# Reading an Interface: A Small Helical Binder on a Bacterial Response Regulator

The surface to picture is a greasy strip flanked by polar spots. On the target, Ile16, Leu18, Val23 and Leu26 lie in strands, with Thr25 among them. Ile32 and Leu35 sit in a helix, Met1, Ile4, Leu36 and Pro37 lie in loops, and Asp3, Asp12 and Gln21 add charge and polarity around them. The target is a LytR/AlgR family response regulator transcription factor from Bacteroidota, a kind of protein that helps bacteria adjust gene expression to signals.

Target sequence: MSDILYIEGLKDYVIIYLVTQKVITLMNIKTIHDLLPKSFFVRVSKSYIINVNNIDSVDNNTVYIGENEIPIGNVYRDHFFNEFVTRKILSK

The binder is a 91-residue helical miniprotein. In the starting design, its helix 2 lies against the strands, with Leu33 on Ile16 and Thr25, while helix 3 covers Met1, Ile4 and Leu35. A loop residue, Arg20, forms a salt bridge with Asp12.

Starting binder sequence: QRFSPEEWQRRAADFAREHRGSESGRAFAMVGLLDQLARRGHDRIADQLFDSFADVFRRRGRTVPPEALAALARLRDEGSPYADRMYRLVQ

Predicted starting complex, target first:
């Protein structure tokens, strides 16, 4: 699962971003999130799921993965930062 | 003896669109996704996602209607490897 960087949801489909390519499928973001290990894949907004193993940096409102800037939704902020802190503690 | 991967991807997407919101639609969308991943050299990811889908599907204890089974069989016969695996799961 480390090859998946992040997932973007659009109306009726998702875009799965891999290291050098992307895959598009007719599936909503909730459905694909349910199939992924929750320890690695955290929903950060209505439109984005990120793989925490591939985060380069985070500021108050944005996750940076490579050259990509993924916005953190207000409703998702506390959950994301709790998971991110938990992930860092366990990885040590 | 096999159709091109672009042909079965289009057919899987068409069926998923026709059956959006159902177990059949999700199965077809999954086949399309898994075949794309495998074709692009991500077989391990495709197998892991299939196993996750299979676990969710079995937990729900649902089946797909005969029309969906027939459509999966057609994709299998046209060369979709994940259509075969999906057919075996959802029958």
């Amino acid at each position: 699962m480390s090859d998946i960087l992040y997932i973007e949801g659009l109306k009726d489909y998702v875009i799965i971003y891999l290291v050098t390519q992307k895959v598009i499928t007719l599936m909503n973001i909730k459905t694909i999130h349910d199939l992924l290990p929750k320890s690695f894949f955290v929903r950060v907004s209505k439109s984005y799921i990120i793989n925490v193993n591939n985060i380069d940096s985070v500021d108050n409102n944005t996750v940076y993965i490579g050259e990509n800037e993924i916005p953190i939704g207000n409703v998702y902020r506390d959950h994301f930062f709790n998971e991110f802190v938990t992930r860092k503690i366990l990885s040590k | 003896q096999r159709f091109s991967p672009e042909e079965w991807q289009r057919r899987a997407a068409d069926f998923a669109r026709e059956h959006r919101g159902s177990e059949s639609g999700r199965a077809f969308a999954m086949v399309g996704l898994l075949d794309q991943l495998a074709r692009r050299g991500h077989d391990r990811i495709a197998d892991q996602l299939f196993d996750s889908f299979a676990d969710v599907f079995r937990r729900r204890g649902r089946t797909v209607p005969p029309e969906a089974l027939a459509a999966l069989a057609r994709l299998r016969d046209e060369g979709s490897p994940y259509a075969d695996r999906m057919y075996r799961l959802v029958q």

The structures here are models, and every verdict on binding is also computed, from how a structure prediction model rates the interface; nothing is measured. Each variant is compared with the baseline, the best design so far.

## p.Ala13Val, p.Leu33Phe, p.Arg40His, p.Phe53Trp

The p.Ala13Val, p.Leu33Phe, p.Arg40His and p.Phe53Trp variant is scored against the baseline, and its predicted binding is judged far worse. The baseline stays. In it, Leu33 in helix 2 packs against the target's Ile16 and Thr25, Arg40 reaches the backbone of Lys22, and Phe53 in helix 3 covers Leu35. The model finds no placement it trusts for the variant, so the new contacts can't be read. Phe is bulkier than Leu, which may be hard to fit at position 33, but four substitutions share this result.

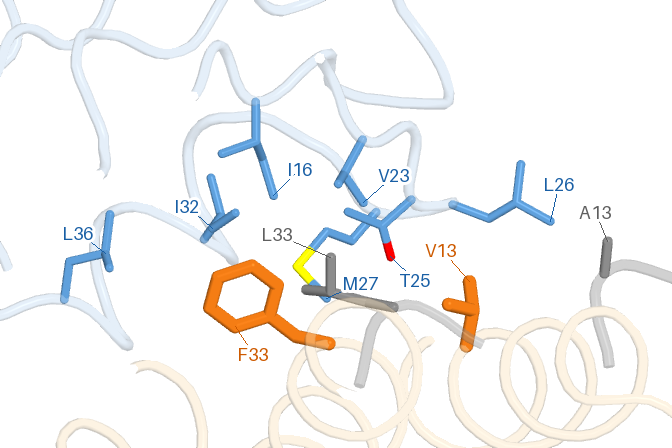
Close-up of p.Leu33Phe and p.Ala13Val, with the old side chains gray, the new ones orange and target residues, including Ile16, Thr25 and Leu26, blue. These views use one predicted model apiece and draw its polar contacts as dashes; the description keeps to bonds found in a majority of the models.

## p.Ala29Tyr, p.Leu33Tyr, p.Leu37Ser, p.Leu49Met

With p.Ala29Tyr, p.Leu33Tyr, p.Leu37Ser and p.Leu49Met, the binder may well bind the target far less avidly, by prediction. The baseline is unchanged. There, Ala29 in helix 2 makes a hydrogen bond to Thr25 through its own backbone, Leu33 packs on Ile16 and Thr25, Leu37 only grazes Leu18 and Val23, and Leu49 in helix 3 rests on Met1. Again the variant has no dependable pose. Tyr is much larger than Ala, so crowding at position 29 is one plausible factor among four substitutions.

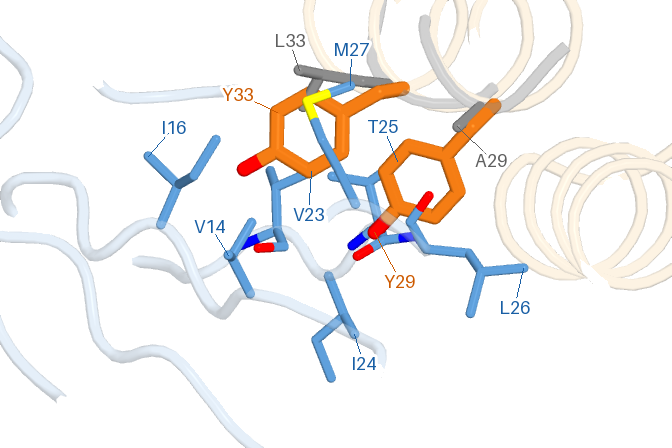
Close-up of p.Leu33Tyr and p.Ala29Tyr, the variant laid onto the earlier design's pose, near target residues Ile16, Thr25 and Leu26.

## p.Gln48Tyr

Binder with p.Gln48Tyr — a stronger predicted hit than the baseline. This single substitution is carried forward. Gln48, in helix 3, packs on the target's Met1 and hydrogen-bonds to its backbone. Tyr48 gives up that hydrogen bond but covers both Met1 and Pro37. Nearby, Ile45 loses its packing on Asp3 and Leu49 its packing on Met1. The likely gain is the broad aromatic ring, which suits a greasy patch better than an amide does.

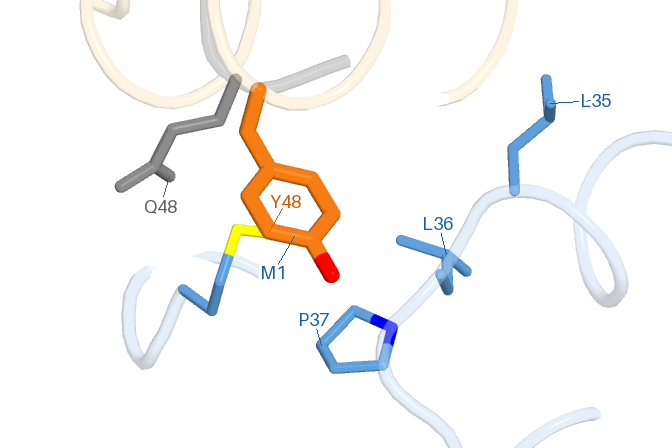
Close-up of p.Gln48Tyr beside target residues Met1, Leu35, Leu36 and Pro37.

## p.Trp8Arg, p.His42Tyr

With p.Trp8Arg and p.His42Tyr in place, the binder is predicted to outperform the baseline, and both substitutions are kept. Residue 8, in helix 1, has no steady contact with the target before or after. Residue 42, in a loop, does: His42 packs on Asp3 and Leu18, while Tyr42 keeps both and adds packing and a hydrogen bond to Gln21. Tyr can pair a greasy ring with a polar hydroxyl, which may suit this mixed spot, though the pair was never split.

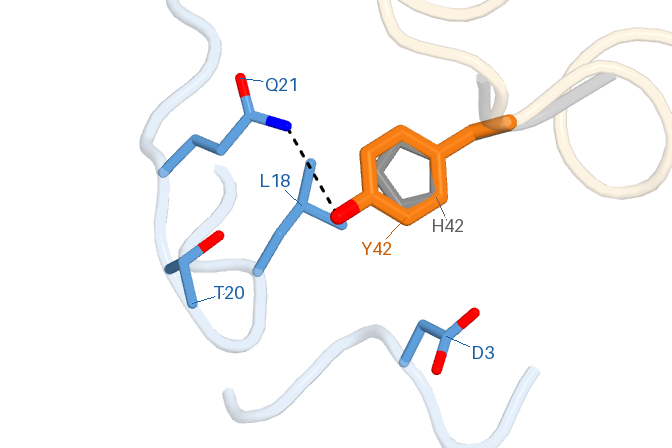
Close-up of p.His42Tyr beside target residues Asp3, Leu18, Thr20 and Gln21.

## p.Met30Phe, p.Leu33His, p.Tyr42Leu, p.Tyr48Ile

What happens to predicted binding with p.Met30Phe, p.Leu33His, p.Tyr42Leu and p.Tyr48Ile is that it goes down, by a large margin. The baseline holds. In it, Met30 packs on the target's Met27, Leu33 on Ile16 and Thr25, Tyr42 on Asp3, Leu18 and Gln21, and Tyr48 on Met1 and Pro37. The variant's pose is too uncertain to show what replaces them. His is more polar than Leu, a doubtful match for Ile16, but no single substitution can be blamed.

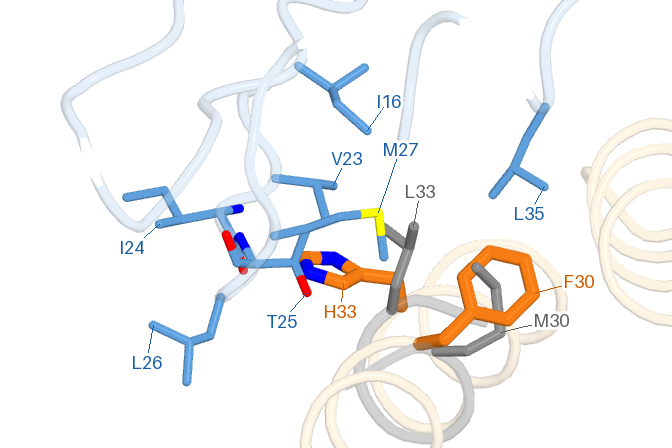
Close-up of p.Leu33His and p.Met30Phe, the variant laid onto the earlier design's pose, near target residues Ile16, Thr25 and Met27.

## p.Val56Ile

The p.Val56Ile variant is scored against the baseline, and its predicted binding is judged about equivalent. The substitution is not carried forward. Val56, in helix 3, touches the target's Leu35 only lightly; Ile56 touches Asp34 and Leu35 just as lightly. Elsewhere, Met30 gains packing on Leu35 and Tyr42 loses its hydrogen bond to Gln21. One extra carbon group at the edge of the interface probably changes little.

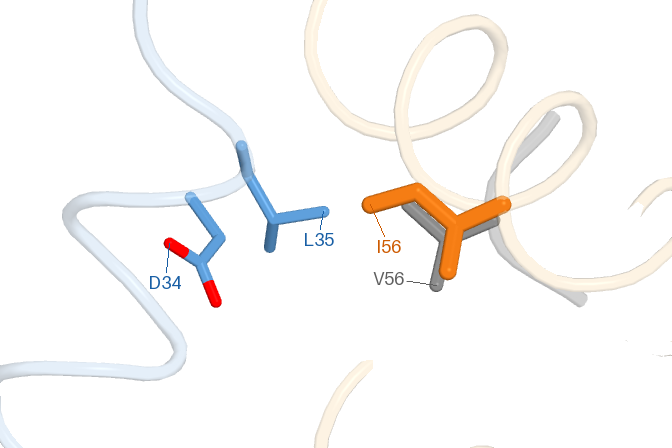
Close-up of p.Val56Ile beside target residues Asp34 and Leu35.

## p.Leu33Ile, p.Gln36Glu, p.Arg40Leu, p.Ile45Val

With p.Leu33Ile, p.Gln36Glu, p.Arg40Leu and p.Ile45Val, the binder may well bind the target far less avidly, on the model's reckoning. The baseline stays. Its Leu33 packs on Ile16 and Thr25; Gln36 covers Val23 and bonds to the backbone of Ile24; Arg40 covers Gln21 and Val23 and bonds to the backbone of Lys22; Ile45 rests on Met1 and Ile4. The variant settles into no reliable pose. Ile matches Leu in size but branches differently, so shape at position 33 may matter, alongside three other changes.

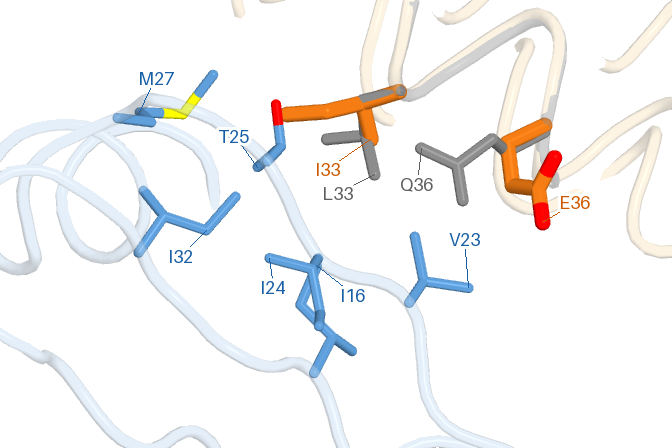
Close-up of p.Leu33Ile and p.Gln36Glu, the variant laid onto the earlier design's pose, near target residues Ile16, Val23, Ile24 and Thr25.

## p.Arg26Ala, p.Tyr42Glu, p.Tyr48Gln, p.Arg60His

Binder with p.Arg26Ala, p.Tyr42Glu, p.Tyr48Gln and p.Arg60His — a far weaker predicted hit than the baseline, which remains in place. This time the pose is readable. Glu42 hydrogen-bonds to the target's Thr20 and Gln21 and still packs on Leu18 and Gln21, but leaves Asp3. Gln48 bonds to the backbone of Met1 and loses the packing on Met1 and Pro37. Ala26 only brushes Leu35, and residue 60 touches nothing steadily. Leu49 also loses Leu35 and Leu36, and Ser52 its hydrogen bond to the backbone of Leu35. Glu and Asp3 are both negative, so repulsion may contribute.

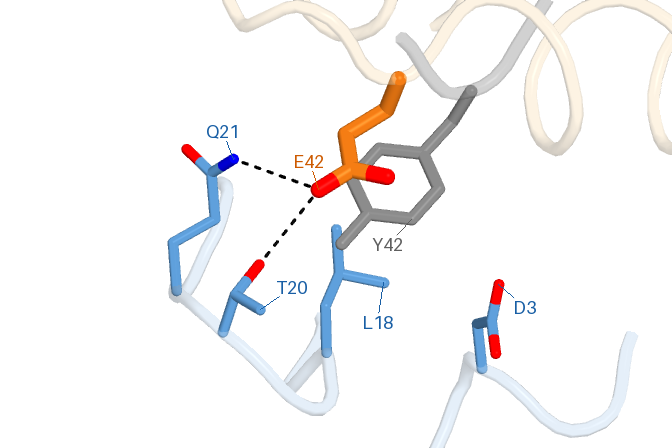
Close-up of p.Tyr42Glu beside target residues Asp3, Leu18, Thr20 and Gln21.

## p.Ala16Gly, p.Leu33Val, p.Leu37Phe, p.Phe53Leu

With p.Ala16Gly, p.Leu33Val, p.Leu37Phe and p.Phe53Leu in place, the binder is predicted to underperform the baseline badly. Nothing is carried forward. In the baseline, only Leu33 of these four has firm packing, on the target's Ile16 and Thr25. Ala16 lies lightly near Leu26, Leu37 near Leu18 and Val23, and Phe53 near Leu35. The model can't place the variant with any assurance. Val is smaller than Leu and may fill the space at position 33 less well, but the four changes remain tangled.

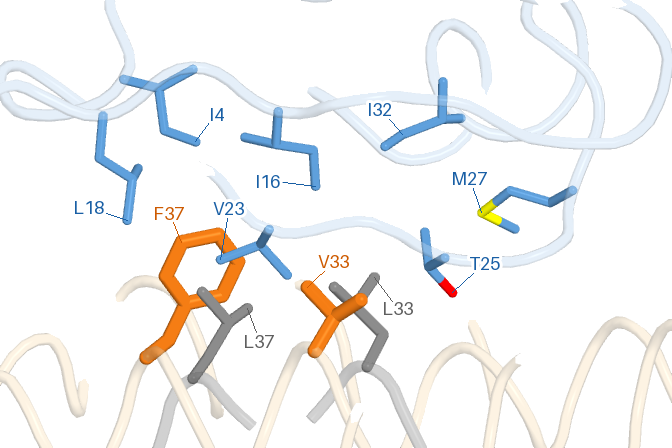
Close-up of p.Leu33Val and p.Leu37Phe near target residues Ile16, Leu18, Val23 and Thr25.

## p.Arg20Lys, p.Arg40Leu, p.Arg44Asp, p.Arg74Glu

What happens to predicted binding with p.Arg20Lys, p.Arg40Leu, p.Arg44Asp and p.Arg74Glu is that it goes up. All four become part of the new baseline. Lys20 keeps the salt bridge with the target's Asp12 and adds packing on Leu26. Leu40 holds on to Gln21 but gives up Val23 and the bond to the backbone of Lys22. Residues 44 and 74 have no steady contact in either design. Tyr48 gains Leu36, while Gln36 and Tyr42 each lose a hydrogen bond. Removing a positive charge near Lys22 may help, but the contacts don't settle which substitution matters.

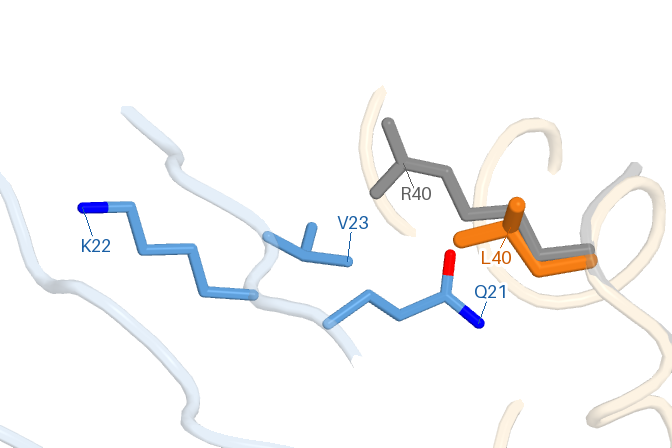
Close-up of p.Arg40Leu beside target residues Gln21, Lys22 and Val23.

## p.Ala27His, p.Val56Ile

The p.Ala27His and p.Val56Ile variant is scored against the baseline, and its predicted binding is judged worse. The baseline stays. Residue 27, in helix 2, has no steady target contact as Ala or as His. Ile56 lightly touches Asp34 and Leu35. Met30 and Phe53 gain packing on Leu35, Leu49 gains Ile32, and Tyr48 loses Leu36. The contacts don't explain the drop. Ile56 alone was about neutral on an earlier baseline, which points suspicion at His27 without proving it.

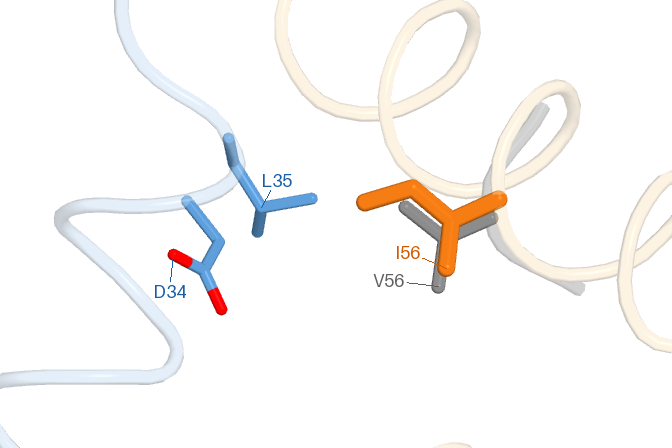
Close-up of p.Val56Ile beside target residues Asp34 and Leu35.

## p.Ala16Thr, p.Arg17Asp, p.Gln36Arg, p.Tyr48Trp

With p.Ala16Thr, p.Arg17Asp, p.Gln36Arg and p.Tyr48Trp, the binder may well bind the target far less avidly, the model suggests. The baseline is kept. Here the whole pose shifts. Trp48 stays on Pro37 but trades Met1 and Leu36 for Phe40 and Phe41. Arg36 swaps packing on Val23 for a bond to the backbone of Ile24, and residues 16 and 17 lose their light touch on Leu26. Lys20 loses its salt bridge with Asp12, and Leu33 moves from Ile16 to Ile32. Trp is larger than Tyr and may not fit the same spot, though any of the four could drive the shift.

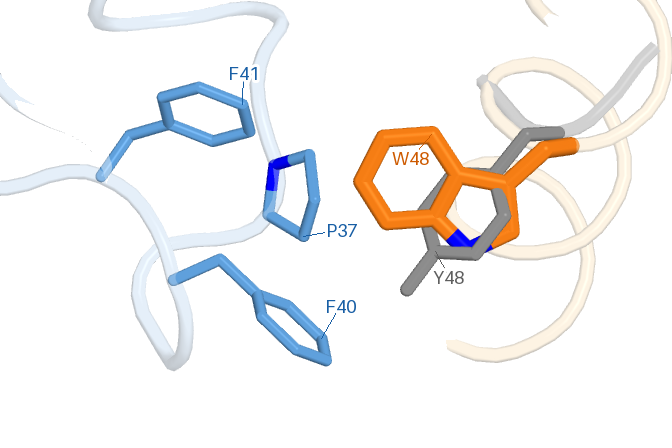
Close-up of p.Tyr48Trp, the old binder laid onto the new pose, beside target residues Pro37, Phe40 and Phe41.

## p.Arg17Glu, p.Ala27His

Binder with p.Arg17Glu and p.Ala27His — a weaker predicted hit than the baseline, which stays as it is. Arg17, in helix 1, lies lightly near the target's Leu26; Glu17 instead hydrogen-bonds to Tyr13. His27 again has no steady contact, and Leu49 gains packing on Ile32. On contacts alone this looks like no loss, so they don't account for the result. His27 now appears in two weaker variants, each time with a partner.

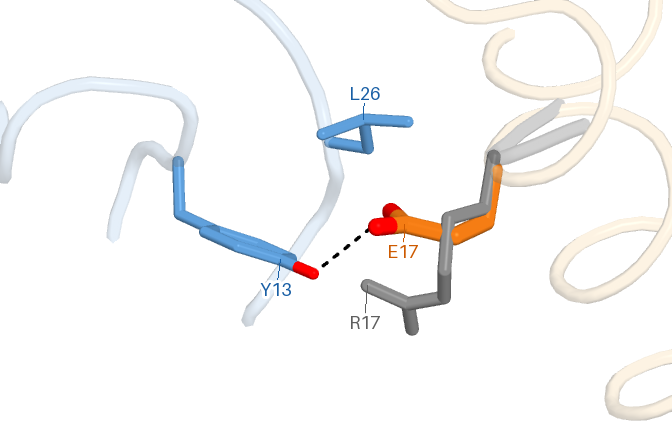
Close-up of p.Arg17Glu beside target residues Tyr13 and Leu26.

## p.Lys20Pro, p.Tyr48Gln

With p.Lys20Pro and p.Tyr48Gln in place, the binder is predicted to underperform the baseline, so neither is adopted. Lys20, in a loop, packs on the target's Asp12 and Leu26 and forms a salt bridge with Asp12; Pro20 has no steady contact at all. Gln48 stays on Met1 but loses Leu36 and Pro37, while Leu49 picks up Met1. Pro has no charge to offer Asp12, a likely part of the cost, but the two losses arrive together.

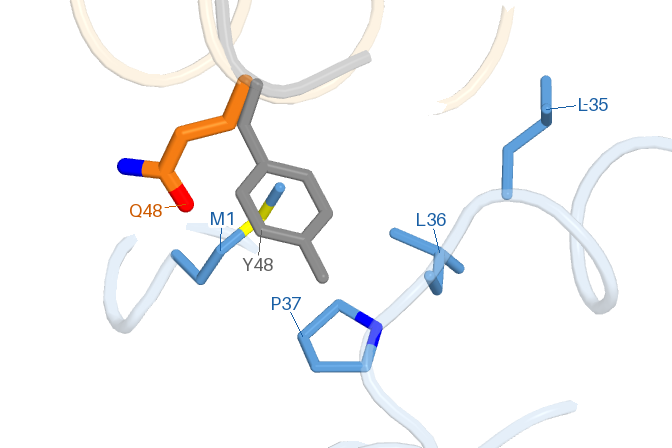
Close-up of p.Tyr48Gln beside target residues Met1, Leu35, Leu36 and Pro37.

## p.Leu49Phe, p.Ser52Phe

What happens to predicted binding with p.Leu49Phe and p.Ser52Phe is that it goes down, and far. The baseline stays. Both residues sit in helix 3. Leu49 packs on the target's Leu35 and Leu36; Phe49 keeps Leu36, leaves Leu35 and reaches Met1 and Ile4. Ser52 packs on Leu35 and bonds to its backbone; Phe52 loses both and lands on Pro37. Lys20 loses its packing on Asp12, and Tyr48 its packing on Leu36. Phe has no polar group to replace the Ser hydroxyl, which may be part of the problem.

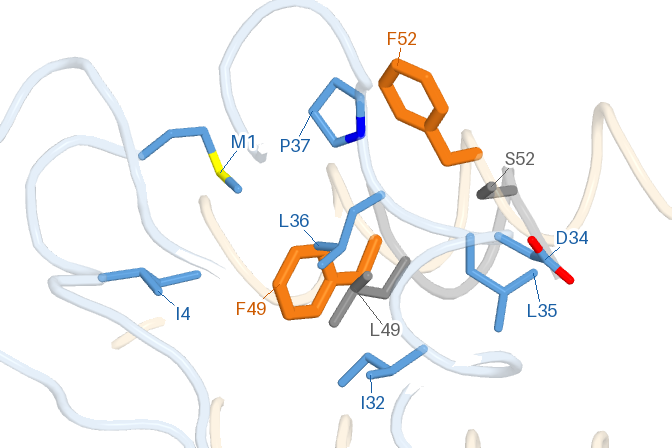
Close-up of p.Leu49Phe and p.Ser52Phe near target residues Met1, Leu35, Leu36 and Pro37.

## p.Phe3Leu

The p.Phe3Leu variant is scored against the baseline, and its predicted binding is judged about equivalent. The baseline keeps Phe3. This loop residue has no steady contact with the target, and neither does Leu3. A swap between two greasy side chains away from the interface would be expected to matter little.

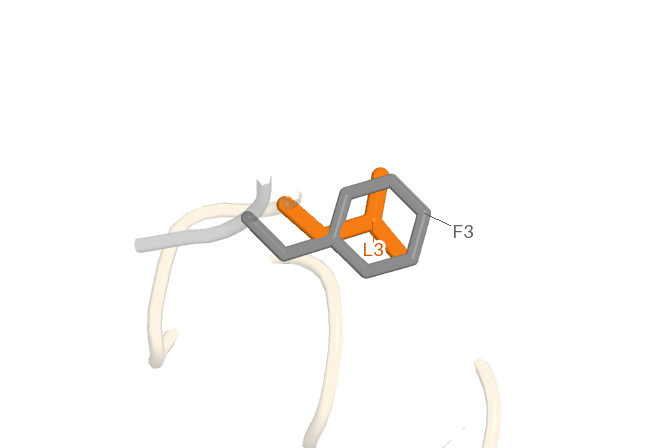
Close-up of p.Phe3Leu, with no target residue close enough to be drawn.

## p.Leu37Asp, p.Tyr42Val, p.Tyr48Asn, p.Leu49Arg

With p.Leu37Asp, p.Tyr42Val, p.Tyr48Asn and p.Leu49Arg, the binder may well bind the target far less avidly, according to the model. The baseline remains. In it, Leu37 lies lightly near Leu18 and Val23, Tyr42 packs on Asp3 and Leu18, Tyr48 on Met1, Leu36 and Pro37, and Leu49 on Leu35 and Leu36. No trustworthy pose emerges for the variant. Asp37 and Arg49 place charges where the target is greasy, a likely burden, though their shares can't be separated.

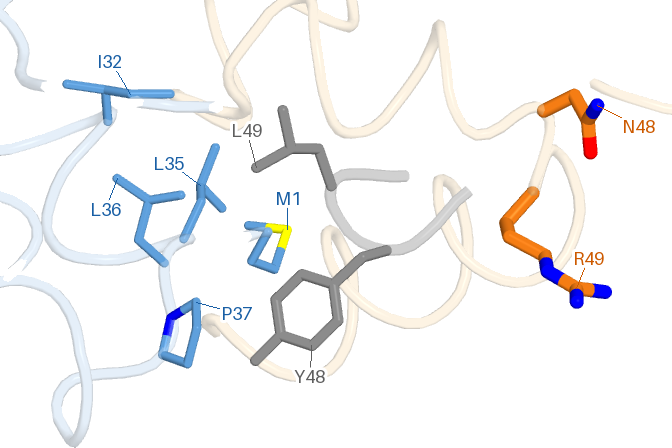
Close-up of p.Tyr48Asn and p.Leu49Arg, the variant laid onto the earlier design's pose, near target residues Met1, Leu35, Leu36 and Pro37.

## p.Val56Ile, on the current baseline

Binder with p.Val56Ile — a comparable predicted hit to the baseline, which is left unchanged. Ile56 now packs on the target's Asp34, where Val56 only skims Leu35, and Met30 and Phe53 gain packing on Leu35. These additions bring no clear benefit, perhaps because the change in size is so small. The result also clarifies an earlier one: on this same baseline, Ile56 with His27 was worse, so the model's objection there traces to His27.

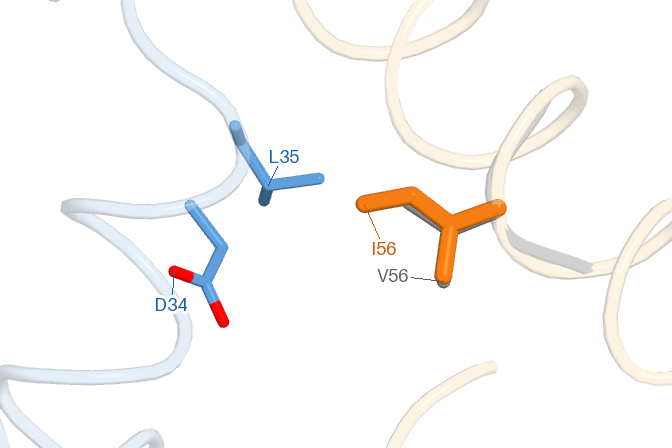
Close-up of p.Val56Ile on the current baseline, beside target residues Asp34 and Leu35.

## p.Lys20Arg, p.Ala29Met, p.Leu33Ala, p.Leu49Met

With p.Lys20Arg, p.Ala29Met, p.Leu33Ala and p.Leu49Met in place, the binder is predicted to underperform the baseline by a wide margin. The baseline stands. Arg20 keeps the salt bridge with the target's Asp12 but loses its packing there and on Leu26. Met29 packs on Leu26 and Met27, and Met49 adds Ile32 to Leu35 and Leu36. Ala33 keeps Thr25 but loses Ile16. Ala is much smaller than Leu, so lost coverage at position 33 may outweigh the gains, though four changes are mixed.

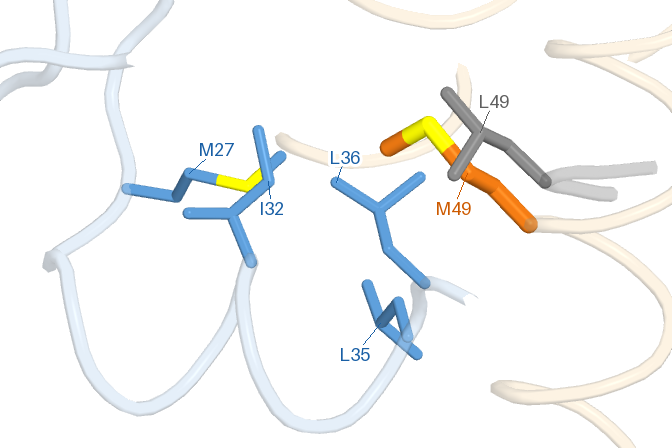
Close-up of p.Leu49Met beside target residues Met27, Ile32, Leu35 and Leu36.

## The design that stands

The best design overall is the baseline set by p.Arg20Lys, p.Arg40Leu, p.Arg44Asp and p.Arg74Glu, which also carries p.Gln48Tyr, p.Trp8Arg and p.His42Tyr. It is predicted to bind far better than the starting design, with a confident modelled interface.

Final binder sequence: QRFSPEERQRRAADFAREHKGSESGRAFAMVGLLDQLARLGYDDIADYLFDSFADVFRRRGRTVPPEALAALAELRDEGSPYADRMYRLVQ

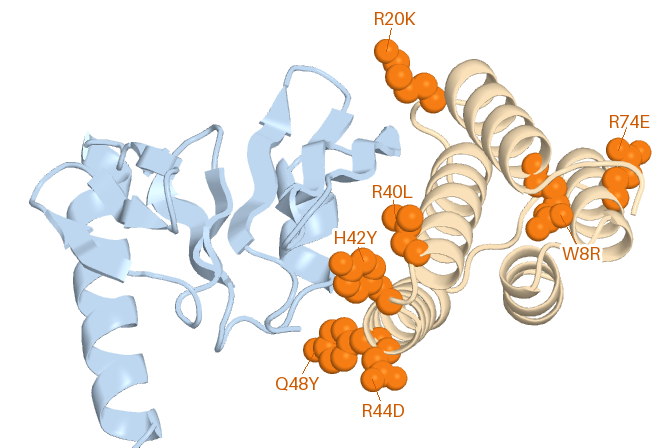
The whole final complex, target pale blue and binder pale orange, with side chains that differ from the start shown as orange spheres.

## What this target wants from a binder

The predictions favor an aromatic side chain at position 48, over Met1, Leu36 and Pro37. Tyr for Gln is the clearest lesson, because it was tested alone. Gln, Ile, Asn and Trp there all appear in weaker variants, always with other changes.

At position 33, facing Ile16 and Thr25, they favor keeping Leu. Phe, Tyr, His, Ile, Val and Ala each appear in a far weaker variant, though never alone. At position 49, by Leu35 and Leu36, Leu also looks safest: Met, Phe and Arg all sit in losing combinations. Ser52, with its bond to the backbone of Leu35, is worth keeping, on the evidence of one paired test.

Position 20 calls for a positive charge facing Asp12, and Lys is the version in the best design. Position 42 seems to suit Tyr, beside Asp3 and Leu18, while Leu, Glu and Val there all came in weaker company. Leu40 is compatible with the best design, but its own effect is unknown.

What to avoid is charge against the greasy strip, and His at position 27, which the model disfavors for reasons the contacts don't show. Positions 3 and 56 tolerate the small greasy swaps tried, so they offer little to gain from such changes.